# Designing a nanobody against a HicB-like protein

Target, a HicB-like protein from Pasteurellaceae: MATKQQPNIIYIDHYPAIVSYVPELKMFRGKFLNTTGYCDFIADSVVGLYQEGKISLDEYLADCRENGIVAFEQEKQKTFTLRYDETLSELVTQQAKARGISINHLIIEAIEQHLAQRL

Starting nanobody, numbered sequentially along the chain: QVQLVESGGGLVQAGGSLRLSCAASGRTSSTNSMAWFRQAPGKEREFVAAVLRGSRTIYADSVKGRFTISRDNAKNTVFLQMNSLKPEDTAVYYCAAGRGYQPVIEPEEVAYWGQGTQVTVSS

Backbone model:
């Protein structure tokens, strides 16, 4: 496996984790995303990463359940000003109304659909 | 809040052994990974060994086979048995603890540091 400085994403039980190589230890490290606590794992092989990640995830979720802790952070909202011309604004408004959703929801959905195409 | 107190350092001849202890106190139920780091004069603090959740262990290459980390969960104490000591093992040894289930292998990941204990290995 080629050594990289940048993290990679893997999925364990459909949960994403960022993986990086730790050269000083000759090991791979994973960290599950968006956890409220720390749910990390480490292994010396790719197969080991999936094994250790599954163990860490299962223990983390069980501990959260037992202690009444929400395992994943609530989605943090970001805001910014979106500027677009009046013609687009009318179309966005009409489409949001036709679907019974907010303009904010329609835009988020469009972004999510666009990003899914580029995976 | 977690407080870490190291003990067991000292002066030893090359080839000798020392056993370091680190007692954790305070709210330790939220710390699952404990580690030892060391810092030699003029060098950066470096990872030595860690014990993770489920008693799994990790060692830096330079100490593998010579050092053994262990943990007494009932007493919230971690130990570092150092055998076949070399002059290059001379350093201040620090106990470290992370938050939750995070493996503590980088100094930036450490949530709590001990004060350190000096280990000096003479030739």
């Amino acid at each position: 496996m080629a050594t990289k400085q940048q993290p990679n994403i893997i999925y364990i039980d459909h949960y994403p984790a960022i993986v990086s190589y730790v050269p000083e230890l000759k090991m791979f490290r994973g960290k599950f995303l968006n956890t409220t606590g720390y749910c990390d794992f480490i292994a010396d092989s790719v197969v080991g990463l999936y094994q250790e990640g599954k163990i860490s995830l299962d223990e983390y979720l069980a501990d959260c359940r037992e202690n009444g802790i929400v395992a994943f952070e609530q989605e943090k909202q970001k805001t910014f000003t979106l500027r677009y011309d009046e013609t687009l604004s009318e179309l966005v408004t009409q489409q949001a109304k036709a679907r019974g959703i907010s303009i904010n929801h329609l835009i988020i959905e469009a972004i999510e659909q666009h990003l899914a195409q580029r995976l | 809040q977690v407080q870490l107190v190291e003990s067991g350092g000292g002066l030893v001849q090359a080839g000798g052994s020392l056993r370091l202890s680190c007692a954790a106190s305070g709210r330790t139920s939220s710390t699952n990974s404990m580690a030892w780091f060391r810092q030699a004069p003029g060098k950066e603090r470096e990872f030595v060994a860690a014990v993770l959740r489920g008693s799994r262990t990790i060692y830096a290459d330079s100490v593998k086979g010579r050092f053994t980390i262990s943990r007494d969960n009932a007493k919230n104490t971690v130990f570092l048995q150092m055998n076949s000591l070399k002059p290059e093992d001379t350093a201040v040894y620090y106990c470290a603890a992370g938050r939750g289930y995070q493996p503590v292998i980088e100094p930036e990941e450490v949530a709590y540091w001990g004060q350190g204990t000096q280990v000096t290995v003479s030739s």

All structures and binding changes here are computed predictions, not experimental observations.

## The CDR2 and CDR3 loops

What happens when the binder swaps arginine 56 to aspartate, arginine 99 to threonine, tyrosine 101 to lysine and proline 103 to arginine? Computed binding goes down. Neither design is placed reliably on the target, so contacts cannot explain why. The starting design remains the reference, the best so far, on which each mutant is built.

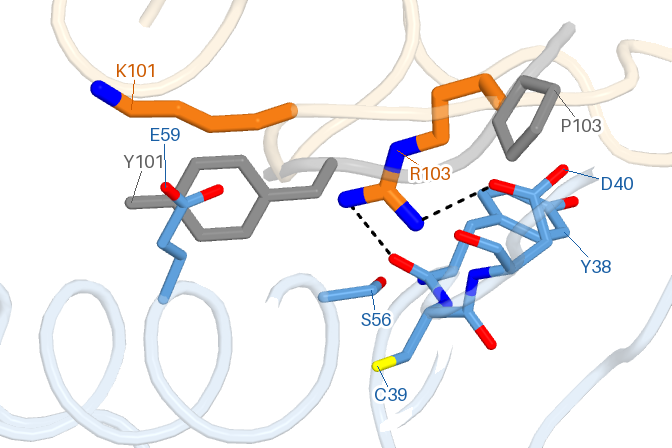
Tyrosine 101 to lysine and proline 103 to arginine, old binder overlaid on the new pose, with old side chains gray, new ones orange and target Tyr38, Asp40 and Glu59 blue. Throughout, dashed lines are the polar contacts of just the one model drawn; the description keeps to bonds found in a majority of the models.

How do arginine 99 to lysine and isoleucine 105 to leucine fare? Predicted binding stays about level. Both swaps preserve side-chain character, and the pose remains uncertain.

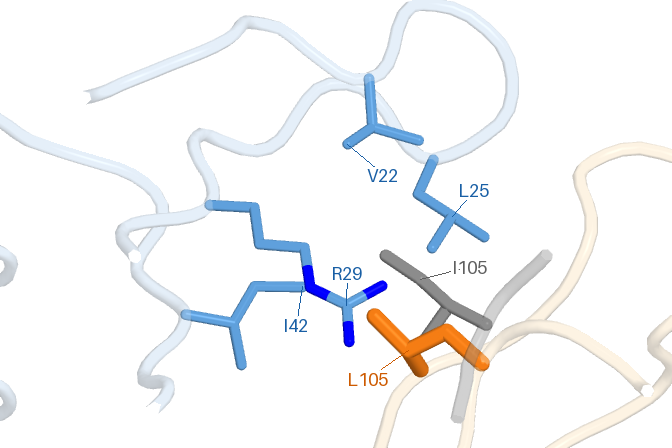
Isoleucine 105 to leucine, with target Val22, Leu25 and Arg29.

What about isoleucine 58 to tyrosine, tyrosine 59 to valine, tyrosine 101 to leucine and isoleucine 105 to threonine? Together they are predicted to weaken binding. Without a dependable pose, the loss cannot be traced to a contact.

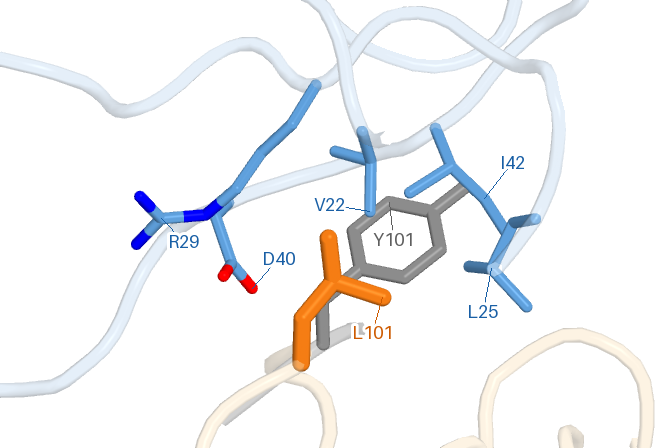
Tyrosine 101 to leucine, overlaid in the new pose, with target Leu25, Arg29 and Asp40.

What if arginine 99 to lysine is paired with isoleucine 105 to valine? Computed binding hardly moves, and the binder still has no clear placement.

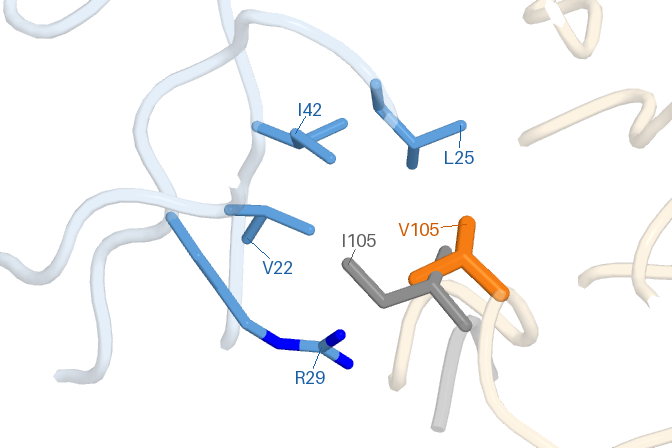
Isoleucine 105 to valine, with target Val22, Leu25 and Arg29.

What comes of arginine 56 to tyrosine, isoleucine 58 to alanine, tyrosine 101 to glutamine and glutamate 109 to isoleucine? Predicted binding is much the same. With both poses unresolved, this says little about what these positions could contribute to a formed interface.

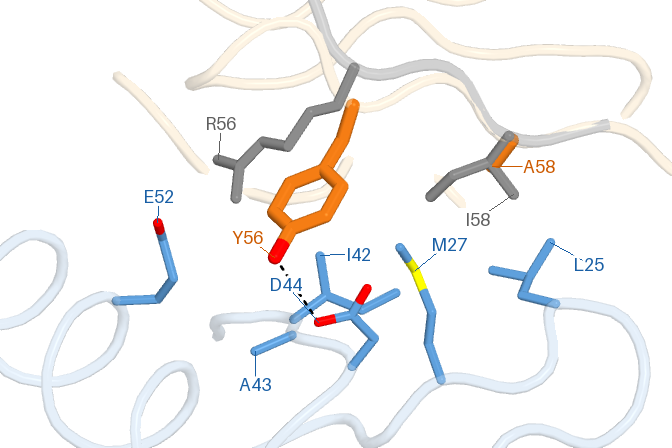
Arginine 56 to tyrosine and isoleucine 58 to alanine, overlaid in the new pose, with target Met27, Ile42 and Glu52.

Do arginine 99 to lysine and tyrosine 101 to isoleucine make a difference? Computed binding is essentially unchanged, and the pose stays in doubt.

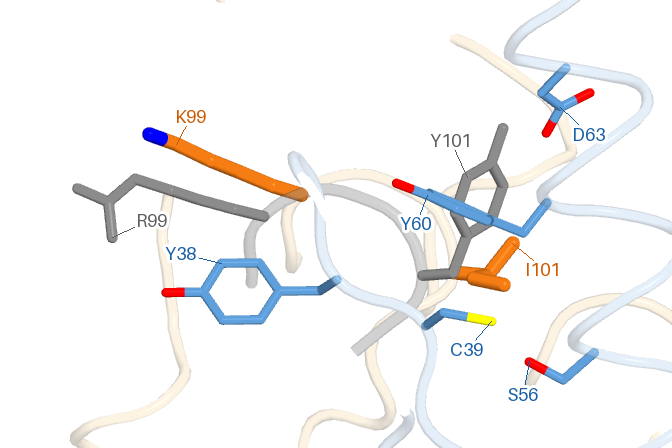
Tyrosine 101 to isoleucine and arginine 99 to lysine, with target Tyr38, Tyr60 and Asp63.

How about arginine 56 to threonine, tyrosine 101 to arginine, glutamine 102 to arginine and glutamate 106 to aspartate? The mutant is predicted to bind about as well as the reference. CDR3 gains positive charge, but no trustworthy pose emerges.

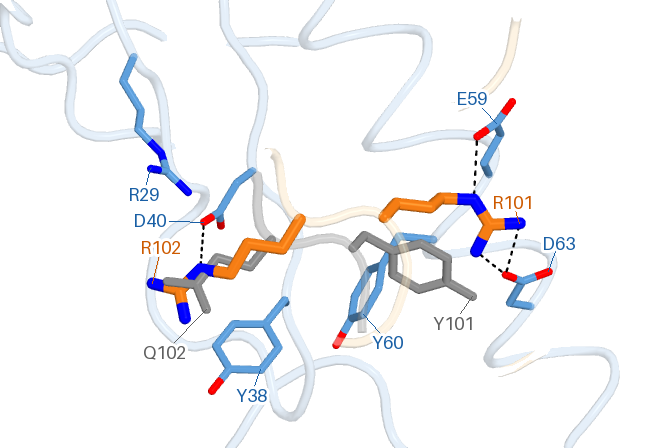
Tyrosine 101 and glutamine 102 each to arginine, with target Asp40, Glu59 and Asp63.

What follows from arginine 53 to histidine, tyrosine 59 to phenylalanine, arginine 99 to tyrosine and glutamate 106 to phenylalanine? Computed binding holds roughly steady. Trading these charges for rings leaves the placement unsettled.

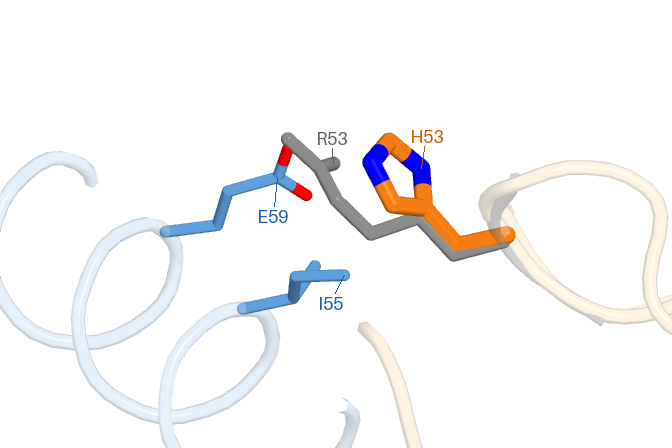
Arginine 53 to histidine, overlaid in the new pose, with target Ile55 and Glu59.

And tyrosine 101 to methionine with isoleucine 105 to leucine? Predicted binding is again similar, with no reliable contacts to interpret. None of the swaps so far is carried forward.

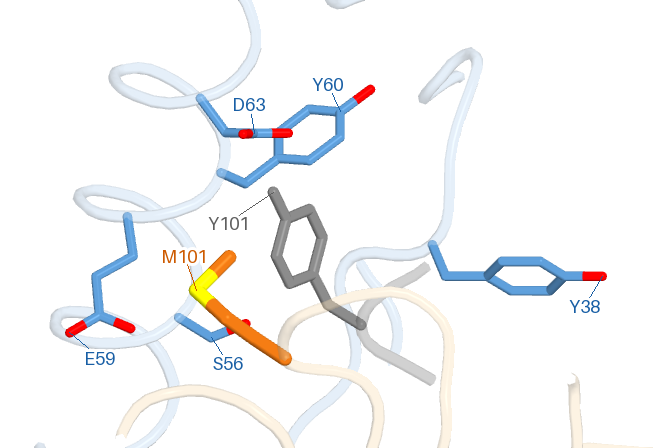
Tyrosine 101 to methionine, with target Glu59, Tyr60 and Asp63.

## The middle of CDR3 and its surroundings

What do glutamine 102 to arginine and proline 103 to threonine do? Computed binding goes up, and a well-defined pose appears. Binder Arg102 lies against target Tyr38. Binder Thr103 hydrogen-bonds to target Arg29 and Asp40 through its backbone, and to Asp40 through its hydroxyl.

Proline lacks a backbone NH, so replacing it may let the loop pair with Asp40. Arg102 appeared earlier without a gain, but among different swaps, so neither change can claim the credit alone. This mutant becomes the reference.

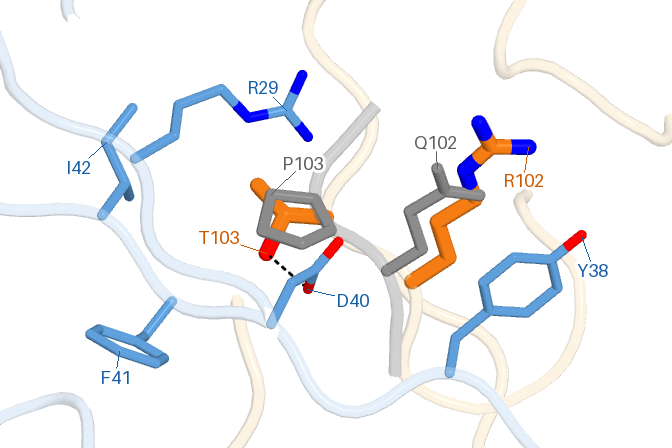
Proline 103 to threonine and glutamine 102 to arginine, with target Arg29, Tyr38 and Asp40.

What is the effect of asparagine 32 to serine, arginine 99 to proline, glutamate 106 to aspartate and alanine 111 to proline? They are predicted to strengthen binding greatly. Binder Glu106 sits near target Glu24, whereas the shorter Asp106 does not, which plausibly eases repulsion. The other positions make no lasting contact before or after, though the prolines may stiffen CDR3.

Elsewhere, binder Arg53 gains a salt bridge to target Glu52, a hydrogen bond to its backbone and packing against target Ile55. Binder Thr103 loses its bond to target Arg29. All four swaps enter the reference, their separate contributions unknown.

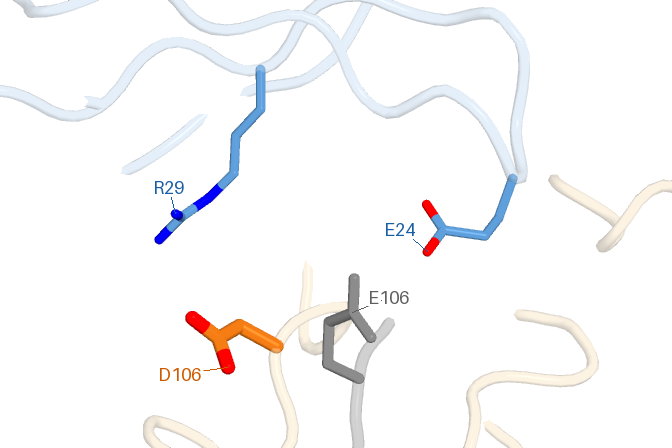
Glutamate 106 to aspartate, with target Glu24 and Arg29.

## Around target Leu25, Asp40 and Glu52

How does the binder respond to arginine 56 to serine and threonine 103 to tyrosine? Computed binding goes down sharply, and the pose changes. Binder Ser56 hydrogen-bonds to target Ile42 and Glu52 but cannot replace arginine's salt bridge to Glu52. Binder Tyr103 rests on target Tyr38, abandoning threonine's contacts with Asp40, Phe41 and Ile42. The ring may be too bulky for that spot, although the lost charge could also matter. Neither swap is kept.

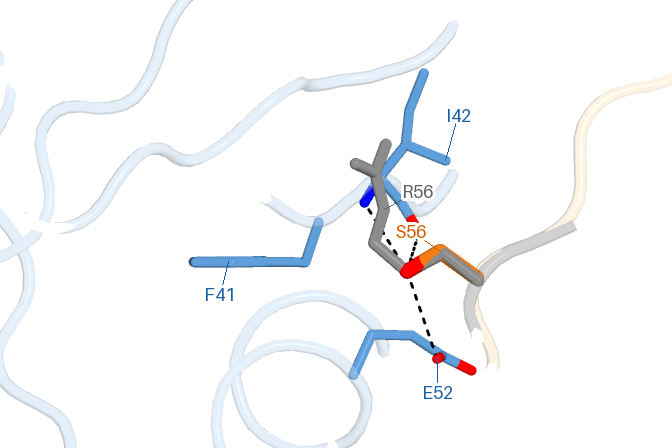
Arginine 56 to serine, overlaid in the new pose, with target Phe41, Ile42 and Glu52.

What about tyrosine 59 to alanine with valine 104 to leucine? This pair is predicted to improve binding. Binder residue 59 only grazes the target near Leu25 in either form, and residue 104 has no persistent contact. Binder Ile58 even loses its packing against target Leu25, and binder Tyr101 its backbone hydrogen bond to target Ser56, so the contacts do not explain the gain. Both swaps join the reference.

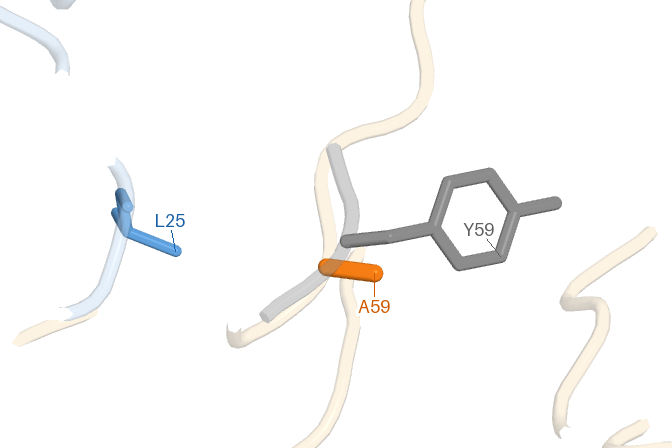
Tyrosine 59 to alanine, with target Leu25.

## The target's helix and neighboring strands

Where do tyrosine 101 to leucine and isoleucine 105 to aspartate lead? They are predicted to impair binding severely, and the pose becomes uncertain. In the reference, binder Tyr101 nestles against target Cys39 and helix residues Ser56, Glu59, Tyr60 and Asp63, hydrogen-bonding to the last. Binder Ile105 covers target Val22, Leu25 and Arg29. Losing the ring and hydroxyl, placing a charge on a largely greasy patch, or both could be responsible. The reference stands.

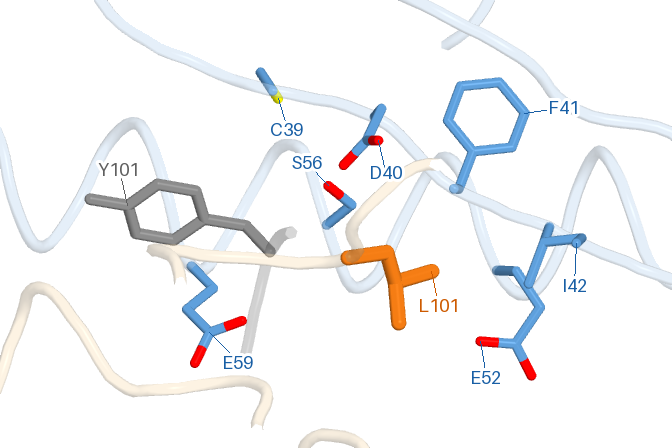
Tyrosine 101 to leucine, with target Cys39, Ser56 and Glu59.

What results from arginine 56 to lysine, alanine 59 to leucine, tyrosine 101 to isoleucine and glutamate 109 to aspartate? Computed binding goes down steeply. Binder Lys56 preserves arginine's contacts, and Leu59 remains peripheral. Binder Ile101 keeps the backbone pairing with target Asp40 but loses Cys39, Ser56 and Asp63.

Binder Asp109 retains the salt bridge to target Arg29 and adds a hydrogen bond to Tyr38, yet no longer reaches Lys31. Binder Arg53 also lets go of target Glu52 and Ile55. These losses probably add up, and the swaps are dropped.

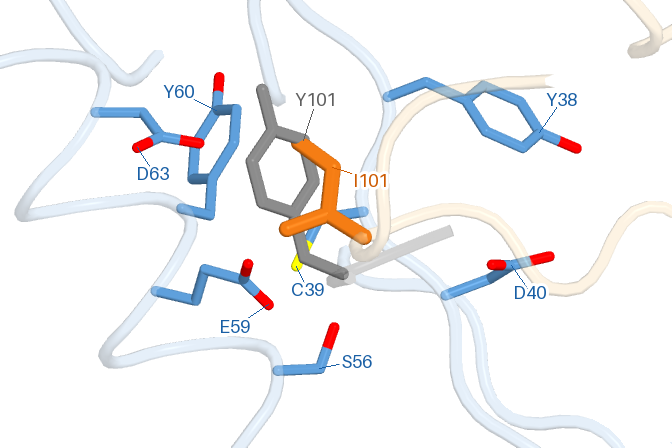
Tyrosine 101 to isoleucine, with target Asp40, Tyr60 and Asp63.

How do arginine 53 to tyrosine, glycine 100 to lysine, tyrosine 101 to alanine and aspartate 106 to serine fare? They are predicted to weaken binding greatly. Binder Tyr53 still touches target Ile55 but loses arginine's bonds to Glu52 and Ser56. Binder Ala101 falls short of target Glu59 and Asp63, while binder Arg102 loses its hydrogen bond to the backbone of target Tyr38.

Binder residue 106 has little contact either way. A new salt bridge from binder Lys100 to target Glu59 apparently cannot offset the losses, and the reference is unchanged.

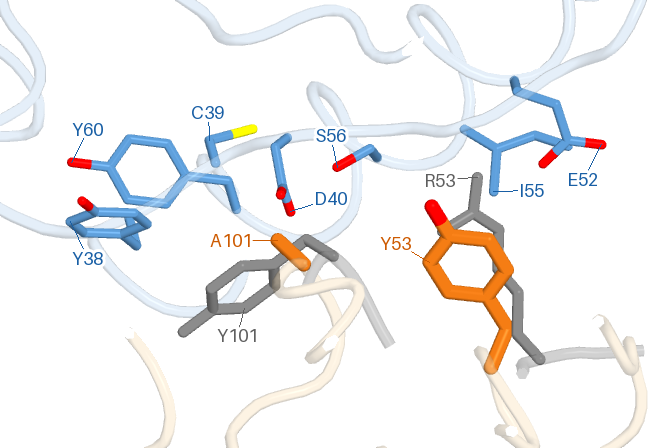
Tyrosine 101 to alanine and arginine 53 to tyrosine, with target Glu52, Ile55 and Tyr60.

What happens with threonine 31 to isoleucine and threonine 103 to valine? Computed binding stays about the same. Binder residue 31 makes no stable contact in either form. Binder Val103, shaped like threonine, keeps the backbone bond to target Asp40 and the packing along Asp40, Phe41 and Ile42.

The hydroxyl therefore seems dispensable, though there may be compensation: binder Arg102 trades its bond to target Tyr38 for a salt bridge with Asp40, while approaching the like-charged Arg29. These swaps are not carried forward.

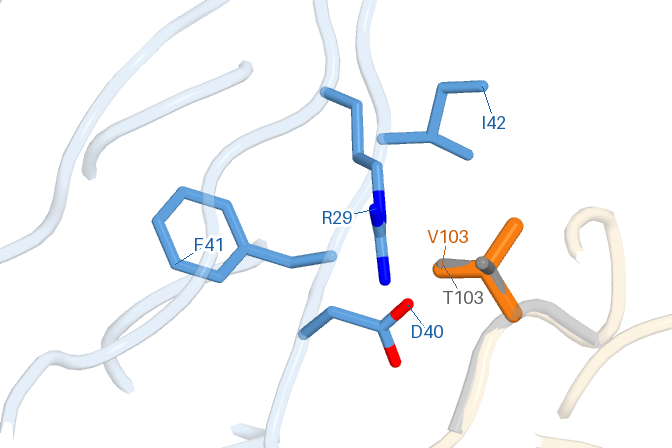
Threonine 103 to valine, with target Asp40, Phe41 and Ile42.

## The whole interface

The best design carries Ser32, Ala59, Pro99, Arg102, Thr103, Leu104, Asp106 and Pro111. It has a confidently modelled interface and far better predicted binding than the start.

Final sequence: QVQLVESGGGLVQAGGSLRLSCAASGRTSSTSSMAWFRQAPGKEREFVAAVLRGSRTIAADSVKGRFTISRDNAKNTVFLQMNSLKPEDTAVYYCAAGPGYRTLIDPEEVPYWGQGTQVTVSS

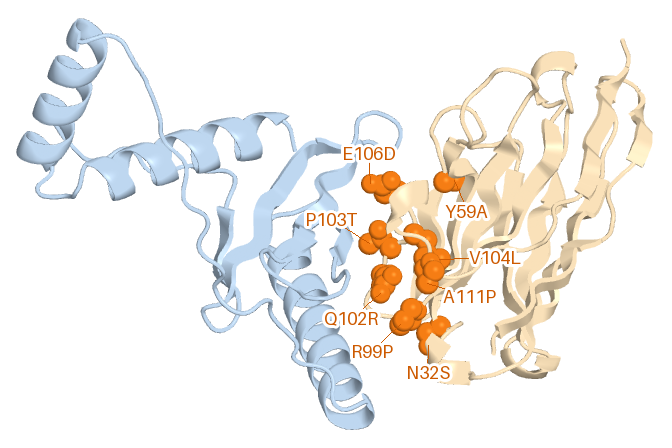
The final complex, target pale blue and binder pale orange, with side chains that differ from the start as orange spheres.

The predictions favor a CDR3 whose backbone hydrogen-bonds to target Asp40. Along that loop, they favor tyrosine at 101 against the target helix, arginine at 102 on target Tyr38, and a compact, branched threonine or valine at 103. Hydrophobic binder residues Phe47, Ile58 and Ile105 cover the patch formed by target Val22, Leu25, Met27 and Ile42.

Complementary charges complete the modelled interface. Binder Arg53 and Arg56 meet target Glu52, binder Asp61 meets target Lys26, and binder Glu109 reaches target Arg29 and Lys31.

The predictions argue against proline or a large ring at 103, smaller aliphatic residues at 101, an acid at 105, loss of positive charge at 53 or 56, and an acidic side chain close to target Glu24. Each preference is an inference, because every mutant combines several swaps.